The target is the ribonuclease VapC from Rhodobacterales.

Target sequence: MIILDTNVLSALRRTERAPQVARWLAAQEDAALRITSITIGEIERGIAMQERRDPQFAADLRQWIDRTMLLFGARILPFGADEARIWGRLSARLGHDGADLMIAACALSHDAVIATRNIADFAPTGARLVDPFAAVP

Starting nanobody, numbered sequentially along the chain: QVQLVESGGGLVQAGGTLKLSCAASGSISDNDRVAWYRQAPGKQRELVASILLLGIIVYADSVKGRFTISKDNAENTLYLRMNSLKPEDTAVYYCKAGILRGLRDYNYWGQGTQVTVSS

Here is the predicted structure of the unmutated complex.
């Protein structure tokens, strides 16, 4: 089970800018891939912030996230009570309450690997990590 | 069960063009992973091109800019257009479909079609 963080999922929209992420994805099993409901929320927030500045771009992002949600279906991990308890312990230990800790809580709850560019942000959580942007063939 | 049948292989001179087809007996959706692989004599089977989730397209470095993968869901057919063919492209070419049903991947392979590029 591999959870794509928000930056990795967003890179899949524009893979010409990060072709190594597309190659990494080609090596994965689709059934092993997950996204969290937290990532859906982060993308939705980004769309809402763009609606007045660039309504066409916001509309394009909305079409893309709608398609992404349909594709992932049951592979979208909820943030439930078990994850909330892990998040609370992480937040107390690490001294903040950011969305990365909620994603890490989902990963720890499921013993999943997080695919992320932000290795340093996730490393203190103890979650297992992989960086699809690293130059690994 | 999905059956995959490749066609369009053959003998071609270096610099030539071929178009491979892969006909599927069952439905292939926009959400299914499709790919072309090849195997040269004495070598391991390698990925040539794939259409991944979200329509992301990946090519092997050795074919990028020369080969084009496409699919036609209405015809249940996968294509590989091969331009500027080189002797190094000589191989048996296989199509693959990865069908995701629930939380499981189901992989189907064709029997292959020979491509031979003469100098």
């Amino acid at each position: 089970m591999i959870i794509l963080d928000t930056n990795v999922l967003s890179a899949l929209r524009r893979t010409e800018r990060a072709p190594q992420v597309a190659r990494w994805l080609a090596a994965q099993e689709d059934a092993a891939l997950r996204i969290t409901s937290i990532t859906i929320g982060e993308i939705e927030r980004g769309i809402a912030m763009q609606e007045r500045r660039d309504p066409q771009f916001a509309a394009d992002l909305r079409q893309w996230i709608d398609r992404t949600m349909l594709l992932f279906g049951a592979r979208i991990l909820p943030f439930g009570a078990d994850e909330a308890r892990i998040w609370g312990r992480l937040s107390a230990r690490l001294g903040h309450d950011g969305a990365d800790l909620m994603i890490a809580a989902c990963a720890l709850s499921h013993d999943a690997v997080i695919a992320t560019r932000n290795i340093a942000d996730f490393a203190p959580t103890g979650a297992r990590l992989v960086d699809p942007f690293a130059a690994v063939p | 069960q999905v059956q995959l049948v490749e066609s369009g292989g053959g003998l071609v001179q270096a610099g030539g063009t071929l178009k491979l087809s892969c006909a599927a007996s069952g439905s292939i959706s926009d959400n299914d992973r499709v790919a072309w692989y090849r195997q040269a004599p004495g070598k391991q089977r390698e990925l040539v091109a794939s259409i991944l989730l979200l329509g992301i397209i990946v090519y092997a470095d050795s074919v990028k800019g020369r080969f084009t993968i496409s699919k036609d869901n209405a015809e249940n057919t996968l294509y590989l257009r091969m331009n500027s063919l080189k002797p190094e492209d000589t191989a048996v070419y296989y199509c693959k479909a990865g069908i995701l049903r629930g939380l499981r991947d189901y992989n189907y392979w064709g029997q292959g079609t020979q491509v031979t590029v003469s100098s």

The structures and binding effects below may be plausible, but all are computed and none measured.

Round 1 puts glutamate in place of the nanobody's Arg33 and arginine in place of Leu53, and is expected to reduce affinity sharply. No reliable complex emerges. In the parent, Arg33 (CDR1) hydrogen-bonds to the backbone of target Leu25, Ala26 and Gln28 and forms a salt bridge with target Asp30, while Leu53 (CDR2) rests on target Leu25 and Leu71. Reversing one charge and pushing another against leucines could each be costly.

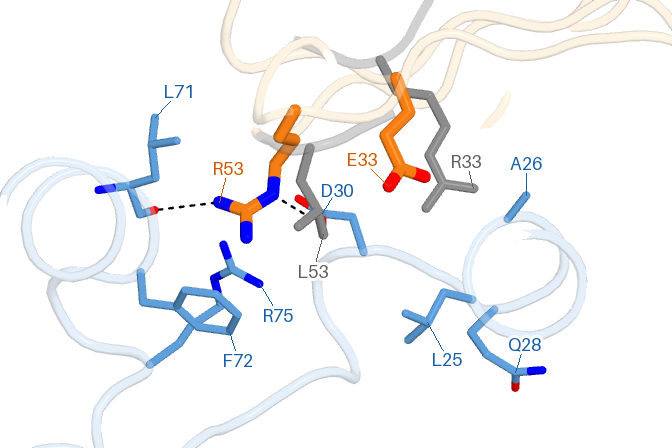
Glu33 and Arg53 near target Leu25, Asp30 and Leu71, with old side chains gray, new ones orange and target residues blue. Each close-up shows one of several predicted models, with close polar atoms joined by dashes; some don't hold up in repeat predictions, and the text doesn't count them.

Lysine in place of Arg104 and asparagine in place of Asp105, both in CDR3, are predicted to improve binding in round 2. Position 104 only grazes target Ala31 either way. Asp105 sits uncomfortably close to the target's acidic Glu29 and Asp30. Neutral Asn105 removes that repulsion, the likelier source of the gain, and keeps the backbone hydrogen bond to Ala31, though not the one to Asp30. This becomes the parent.

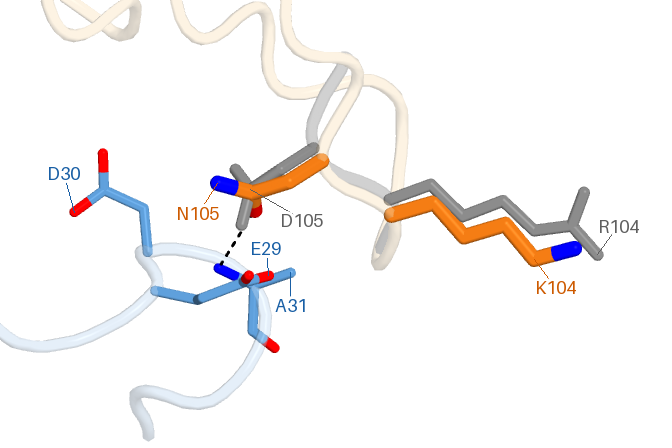
Asn105 and Lys104 with target Glu29, Asp30 and Ala31.

Round 3, with asparagine in place of Leu54 and valine in place of Ile56, is far inferior by the score. The parent uses these CDR2 residues to cover target Leu71, Leu12 and Thr15. A polar amide and a shorter side chain probably cover that surface less well, but the variant has no dependable pose to inspect.

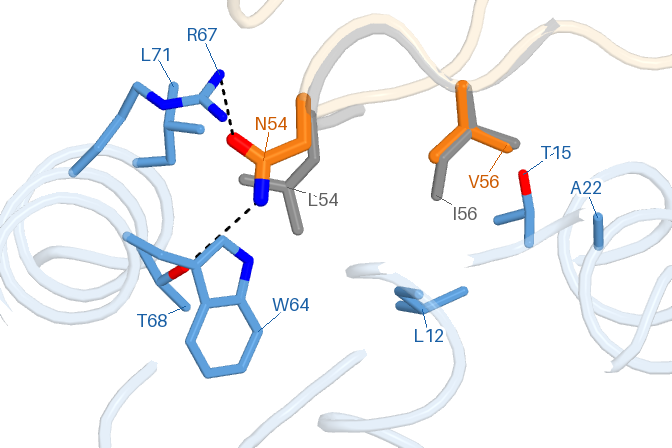
Asn54 and Val56 with target Leu12, Thr15 and Leu71.

In round 4, tyrosine in place of Leu53 and phenylalanine in place of Tyr59 are predicted to impair binding. Tyr53 retains target Leu25 and Leu71 and adds a hydrogen bond to target Asp30. Phe59 brushes target Arg23, where tyrosine makes no lasting contact. These contacts don't explain the loss, and the parent stays.

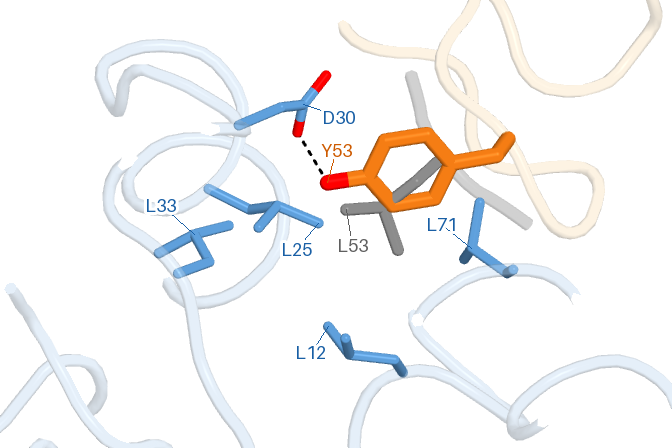
Tyr53 among target Leu25, Asp30 and Leu71.

A large drop in affinity is expected from round 5, which has arginine in place of both Leu53 and Asn105. The model cannot place the nanobody reliably. Arg53 again brings charge to target Leu25 and Leu71, and Arg105 may be too long to reproduce asparagine's close fit against target Ala31.

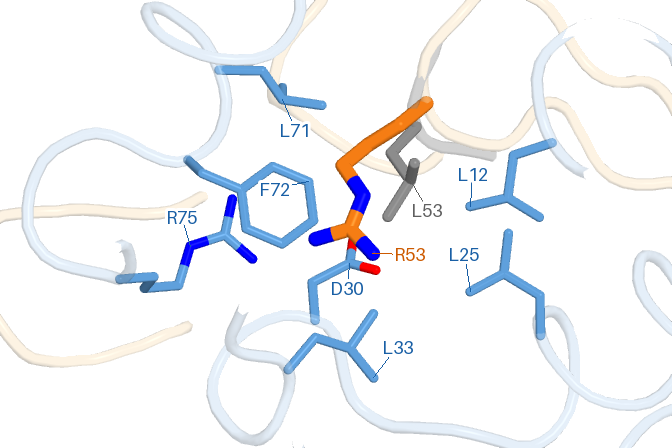
Arg53 overlaid on the parent's pose, near target Leu25, Leu71 and Phe72.

Round 6 combines leucine in place of Arg33, tyrosine in place of both Leu54 and Ile56, and valine in place of Leu103. It is far inferior by the score, with no settled pose. Leucine cannot supply Arg33's hydrogen bonds or salt bridge, which might be reason enough. However, the contacts of CDR2 with target Leu12, Thr15 and Leu71, and of CDR3's Leu103 with target Ala74 and Arg75, are also at stake.

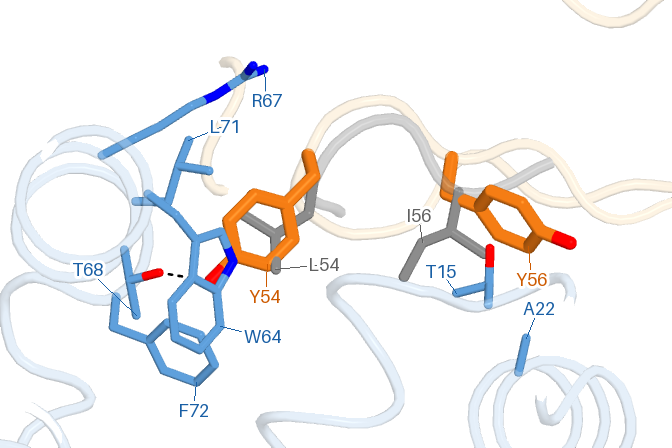
Tyr54 and Tyr56 near target Thr15, Trp64 and Leu71.

Serine in place of Leu54 and threonine in place of Leu103 are predicted to impair binding severely in round 7. The docking becomes uncertain. Both mutations trade leucine for a small hydroxyl-bearing residue, presumably giving up nonpolar contact with target Leu71 on one side and Ala74 and Arg75 on the other.

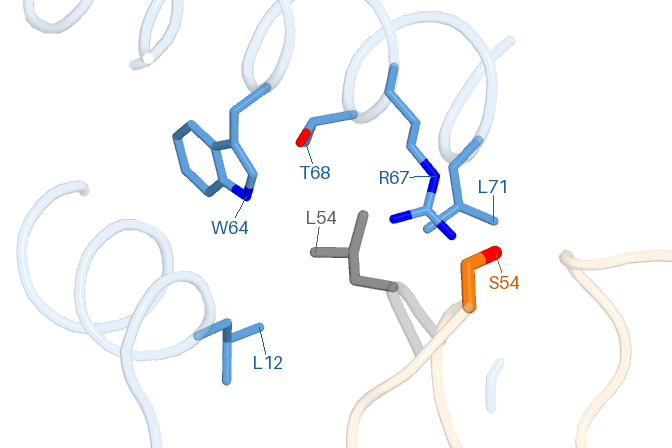
Ser54 overlaid on the parent's pose, near target Trp64, Thr68 and Leu71.

For round 8, lysine in place of Leu52 and threonine in place of Leu100 are expected to reduce affinity greatly. In the parent, Leu52 (CDR2) lies against target Leu25 and Ala26, and Leu100 (CDR3) against target Ala31. Those small or greasy partners offer little to a charge or a hydroxyl, which may be why no credible complex forms.

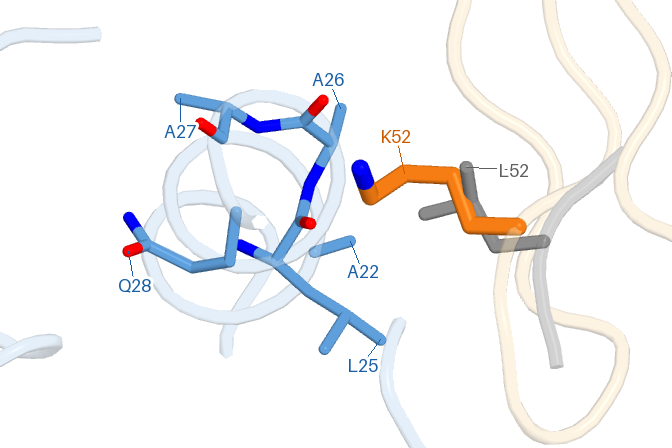
Lys52 overlaid on the parent's pose, beside target Ala22, Leu25 and Ala26.

Round 9 brings tryptophan in place of Arg33, glutamine in place of Leu54, phenylalanine in place of Leu100 and threonine in place of Asn105. By the score it is much inferior, and its binding mode is unresolved. Tryptophan cannot reproduce arginine's polar network, glutamine puts an amide by target Leu71, and both CDR3 mutations alter residues touching target Ala31. Their separate costs are unknown.

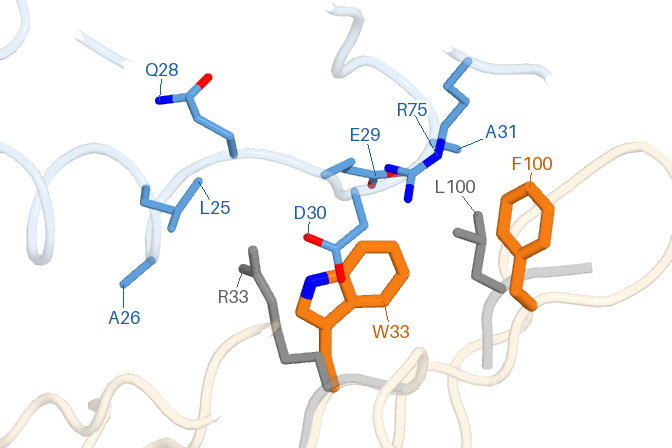
Trp33 and Phe100 overlaid on the parent's pose, near target Ala26, Asp30 and Ala31.

With aspartate in place of the nanobody's Asn31 and tryptophan in place of Tyr59, round 10 is predicted to impair binding. Asp31 (CDR1) touches target Leu71 just as asparagine does, and Trp59 skims target Arg23. The nanobody's Lys64 even loses its unfavorable closeness to Arg23. A charge beside leucine could be the cost, but the contacts give no clear answer.

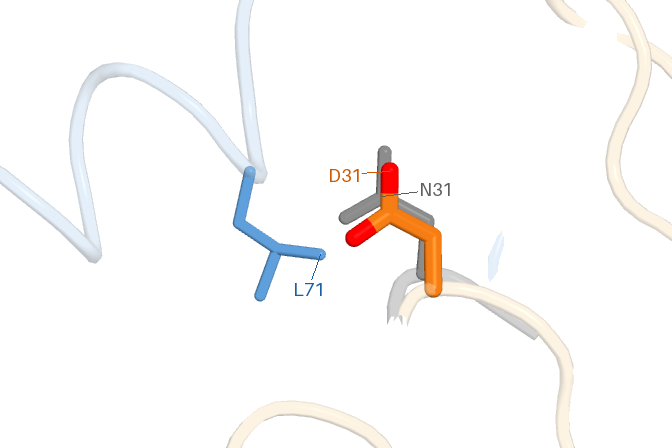
Asp31 next to target Leu71.

Round 11 introduces methionine in place of Leu53 and histidine in place of Asn107, and is expected to enhance affinity. Met53 keeps target Leu25 and Leu71 and also reaches Phe72, suggesting that a flexible, uncharged chain suits this hydrophobic patch. His107 (CDR3) hydrogen-bonds to target Glu29, where asparagine has no steady partner, and Asn105 picks up the backbone of target Asp30. Either mutation could be responsible, and both pass into the new parent.

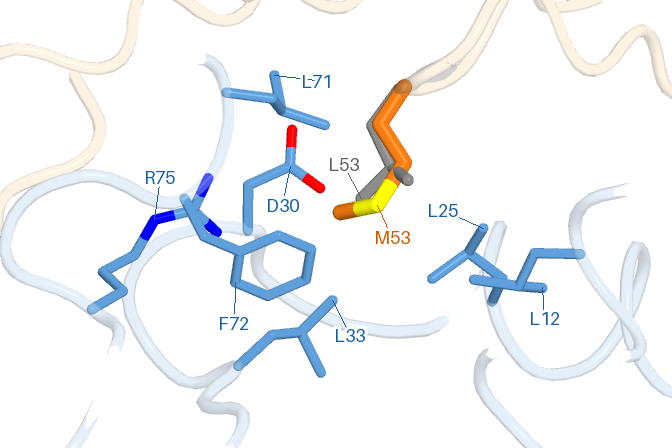
Met53 among target Leu25, Leu71 and Phe72.

Round 12 has tryptophan in place of the nanobody's own Asp30 and Leu103, isoleucine in place of Asn31, and lysine in place of Asn105. Binding is predicted to be badly impaired, and no trustworthy pose results. The parent's two CDR1 residues touch target Leu71, Asp30 only faintly, while Leu103 leans on target Arg75. The added bulk may not fit, and lysine may lose Asn105's backbone hydrogen bonds despite the inviting acids nearby.

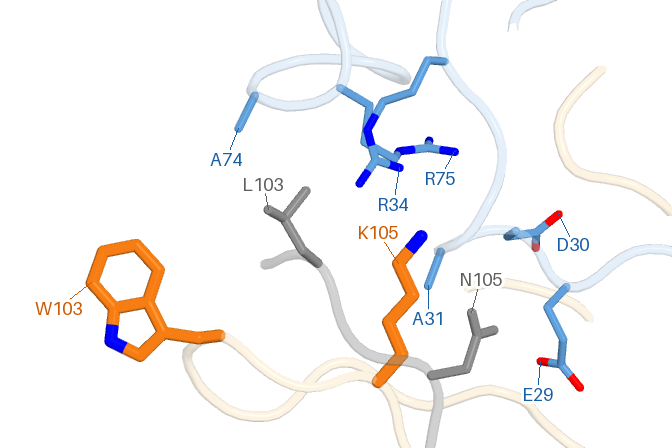
Lys105 and Trp103 overlaid on the parent's pose, near target Glu29, Asp30, Ala31 and Arg75.

Leucine in place of Arg33, phenylalanine in place of Leu54, threonine in place of Ile56 and proline in place of Leu103 make round 13 far inferior by the score. Again the placement is unreliable. Arg33's polar anchor is gone, threonine offers target Leu12 less nonpolar surface, and proline may bend CDR3. Such a combination says little about any single member.

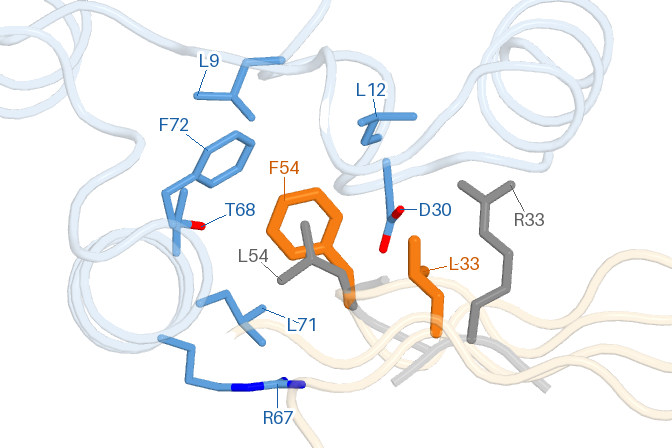
Phe54 and Leu33 with target Leu12, Asp30 and Leu71.

Round 14 uses alanine in place of Ser29, phenylalanine in place of Leu54, serine in place of Gly98 and asparagine in place of Gly102, and is predicted to improve binding. Where Leu54 touches only target Leu71, Phe54 spans Leu12, Trp64, Thr68 and Leu71. The nanobody's framework Asp61 also gains a salt bridge with target Arg23. The other mutated residues make no steady contact, so the ring is the likeliest contributor, though changes in loop shape could matter. Evidently Phe54 alone does not account for round 13. All four mutations carry forward.

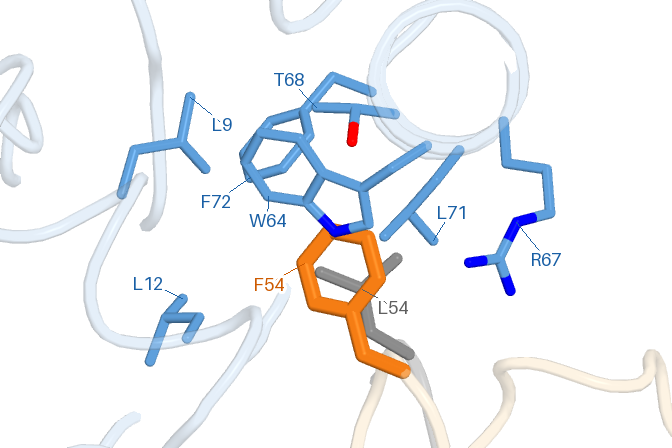
Phe54 among target Leu12, Trp64, Thr68 and Leu71.

Affinity is expected to fall steeply in round 15, with aspartate in place of Met53, methionine in place of Phe54, valine in place of Leu103 and leucine in place of Asn105. No convincing complex remains. Aspartate brings charge to target Leu25, Leu71 and Phe72, and Met54 lacks the broad ring. In CDR3, valine shortens the reach toward target Ala74 and Arg75, and leucine has no side-chain hydrogen bonds to offer.

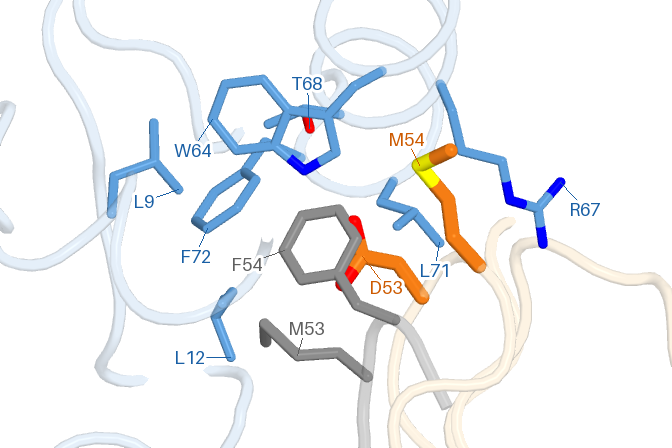
Asp53 and Met54 near target Trp64, Leu71 and Phe72.

Round 16 tries methionine in place of Ile56 and asparagine in place of Leu103, and is much inferior by the score. Met56 keeps isoleucine's partners, target Leu12, Thr15 and Ala22. Asn103, though, only grazes target Ala31, Ala74 and Arg75, whereas leucine packs against the latter two, and Met53 loses target Phe72. The looser packing seems to outweigh a new salt bridge between the nanobody's Asp30 and target Arg67.

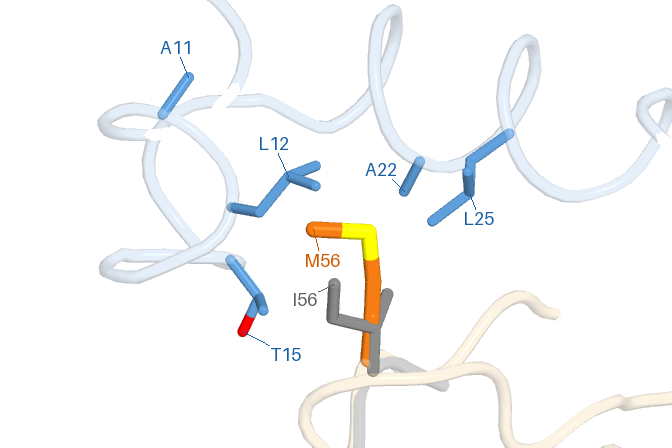
Met56 against target Leu12, Thr15 and Ala22.

The best design is therefore that of round 14, which accumulates the mutations of rounds 2, 11 and 14. It is far superior to the start by the score, and its interface is modelled with confidence.

Final sequence: QVQLVESGGGLVQAGGTLKLSCAASGSIADNDRVAWYRQAPGKQRELVASILMFGIIVYADSVKGRFTISKDNAENTLYLRMNSLKPEDTAVYYCKASILRNLKNYHYWGQGTQVTVSS

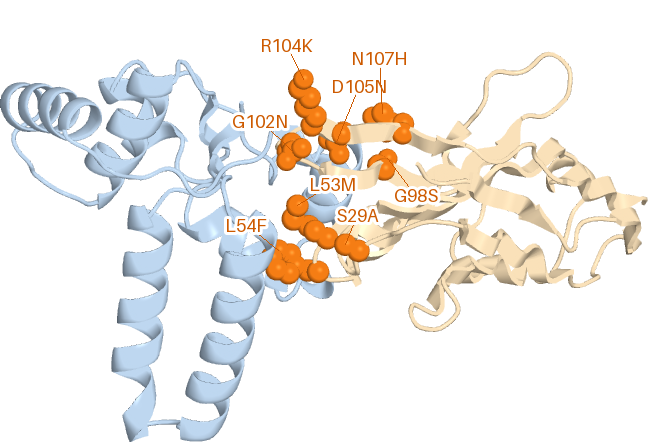
The final complex, with the target pale blue, the nanobody pale orange and side chains that differ from the start as orange spheres.

The predictions favor a hydrophobic CDR2 against the target's helices: Leu52 on Leu25 and Ala26, flexible Met53 reaching Phe72, aromatic Phe54 by Trp64 and Leu71, Ile56 on Leu12 and Thr15, and Val58 on Ala22 and Ala26. They also favor keeping Arg33, which ties the target's backbone at Leu25, Ala26 and Gln28 to its Asp30. In CDR3, the preferred pattern is leucine at 100 and 103 against target Ala31, Ala74 and Arg75, with Asn105 and His107 hydrogen-bonding around target Glu29 to Ala31.

By the same predictions, avoid charged or small polar residues in the CDR2 patch, an acid or a long basic side chain at 105, and replacing Arg33 or Leu103. Mutations always come in groups here, so these preferences are inferences from combinations.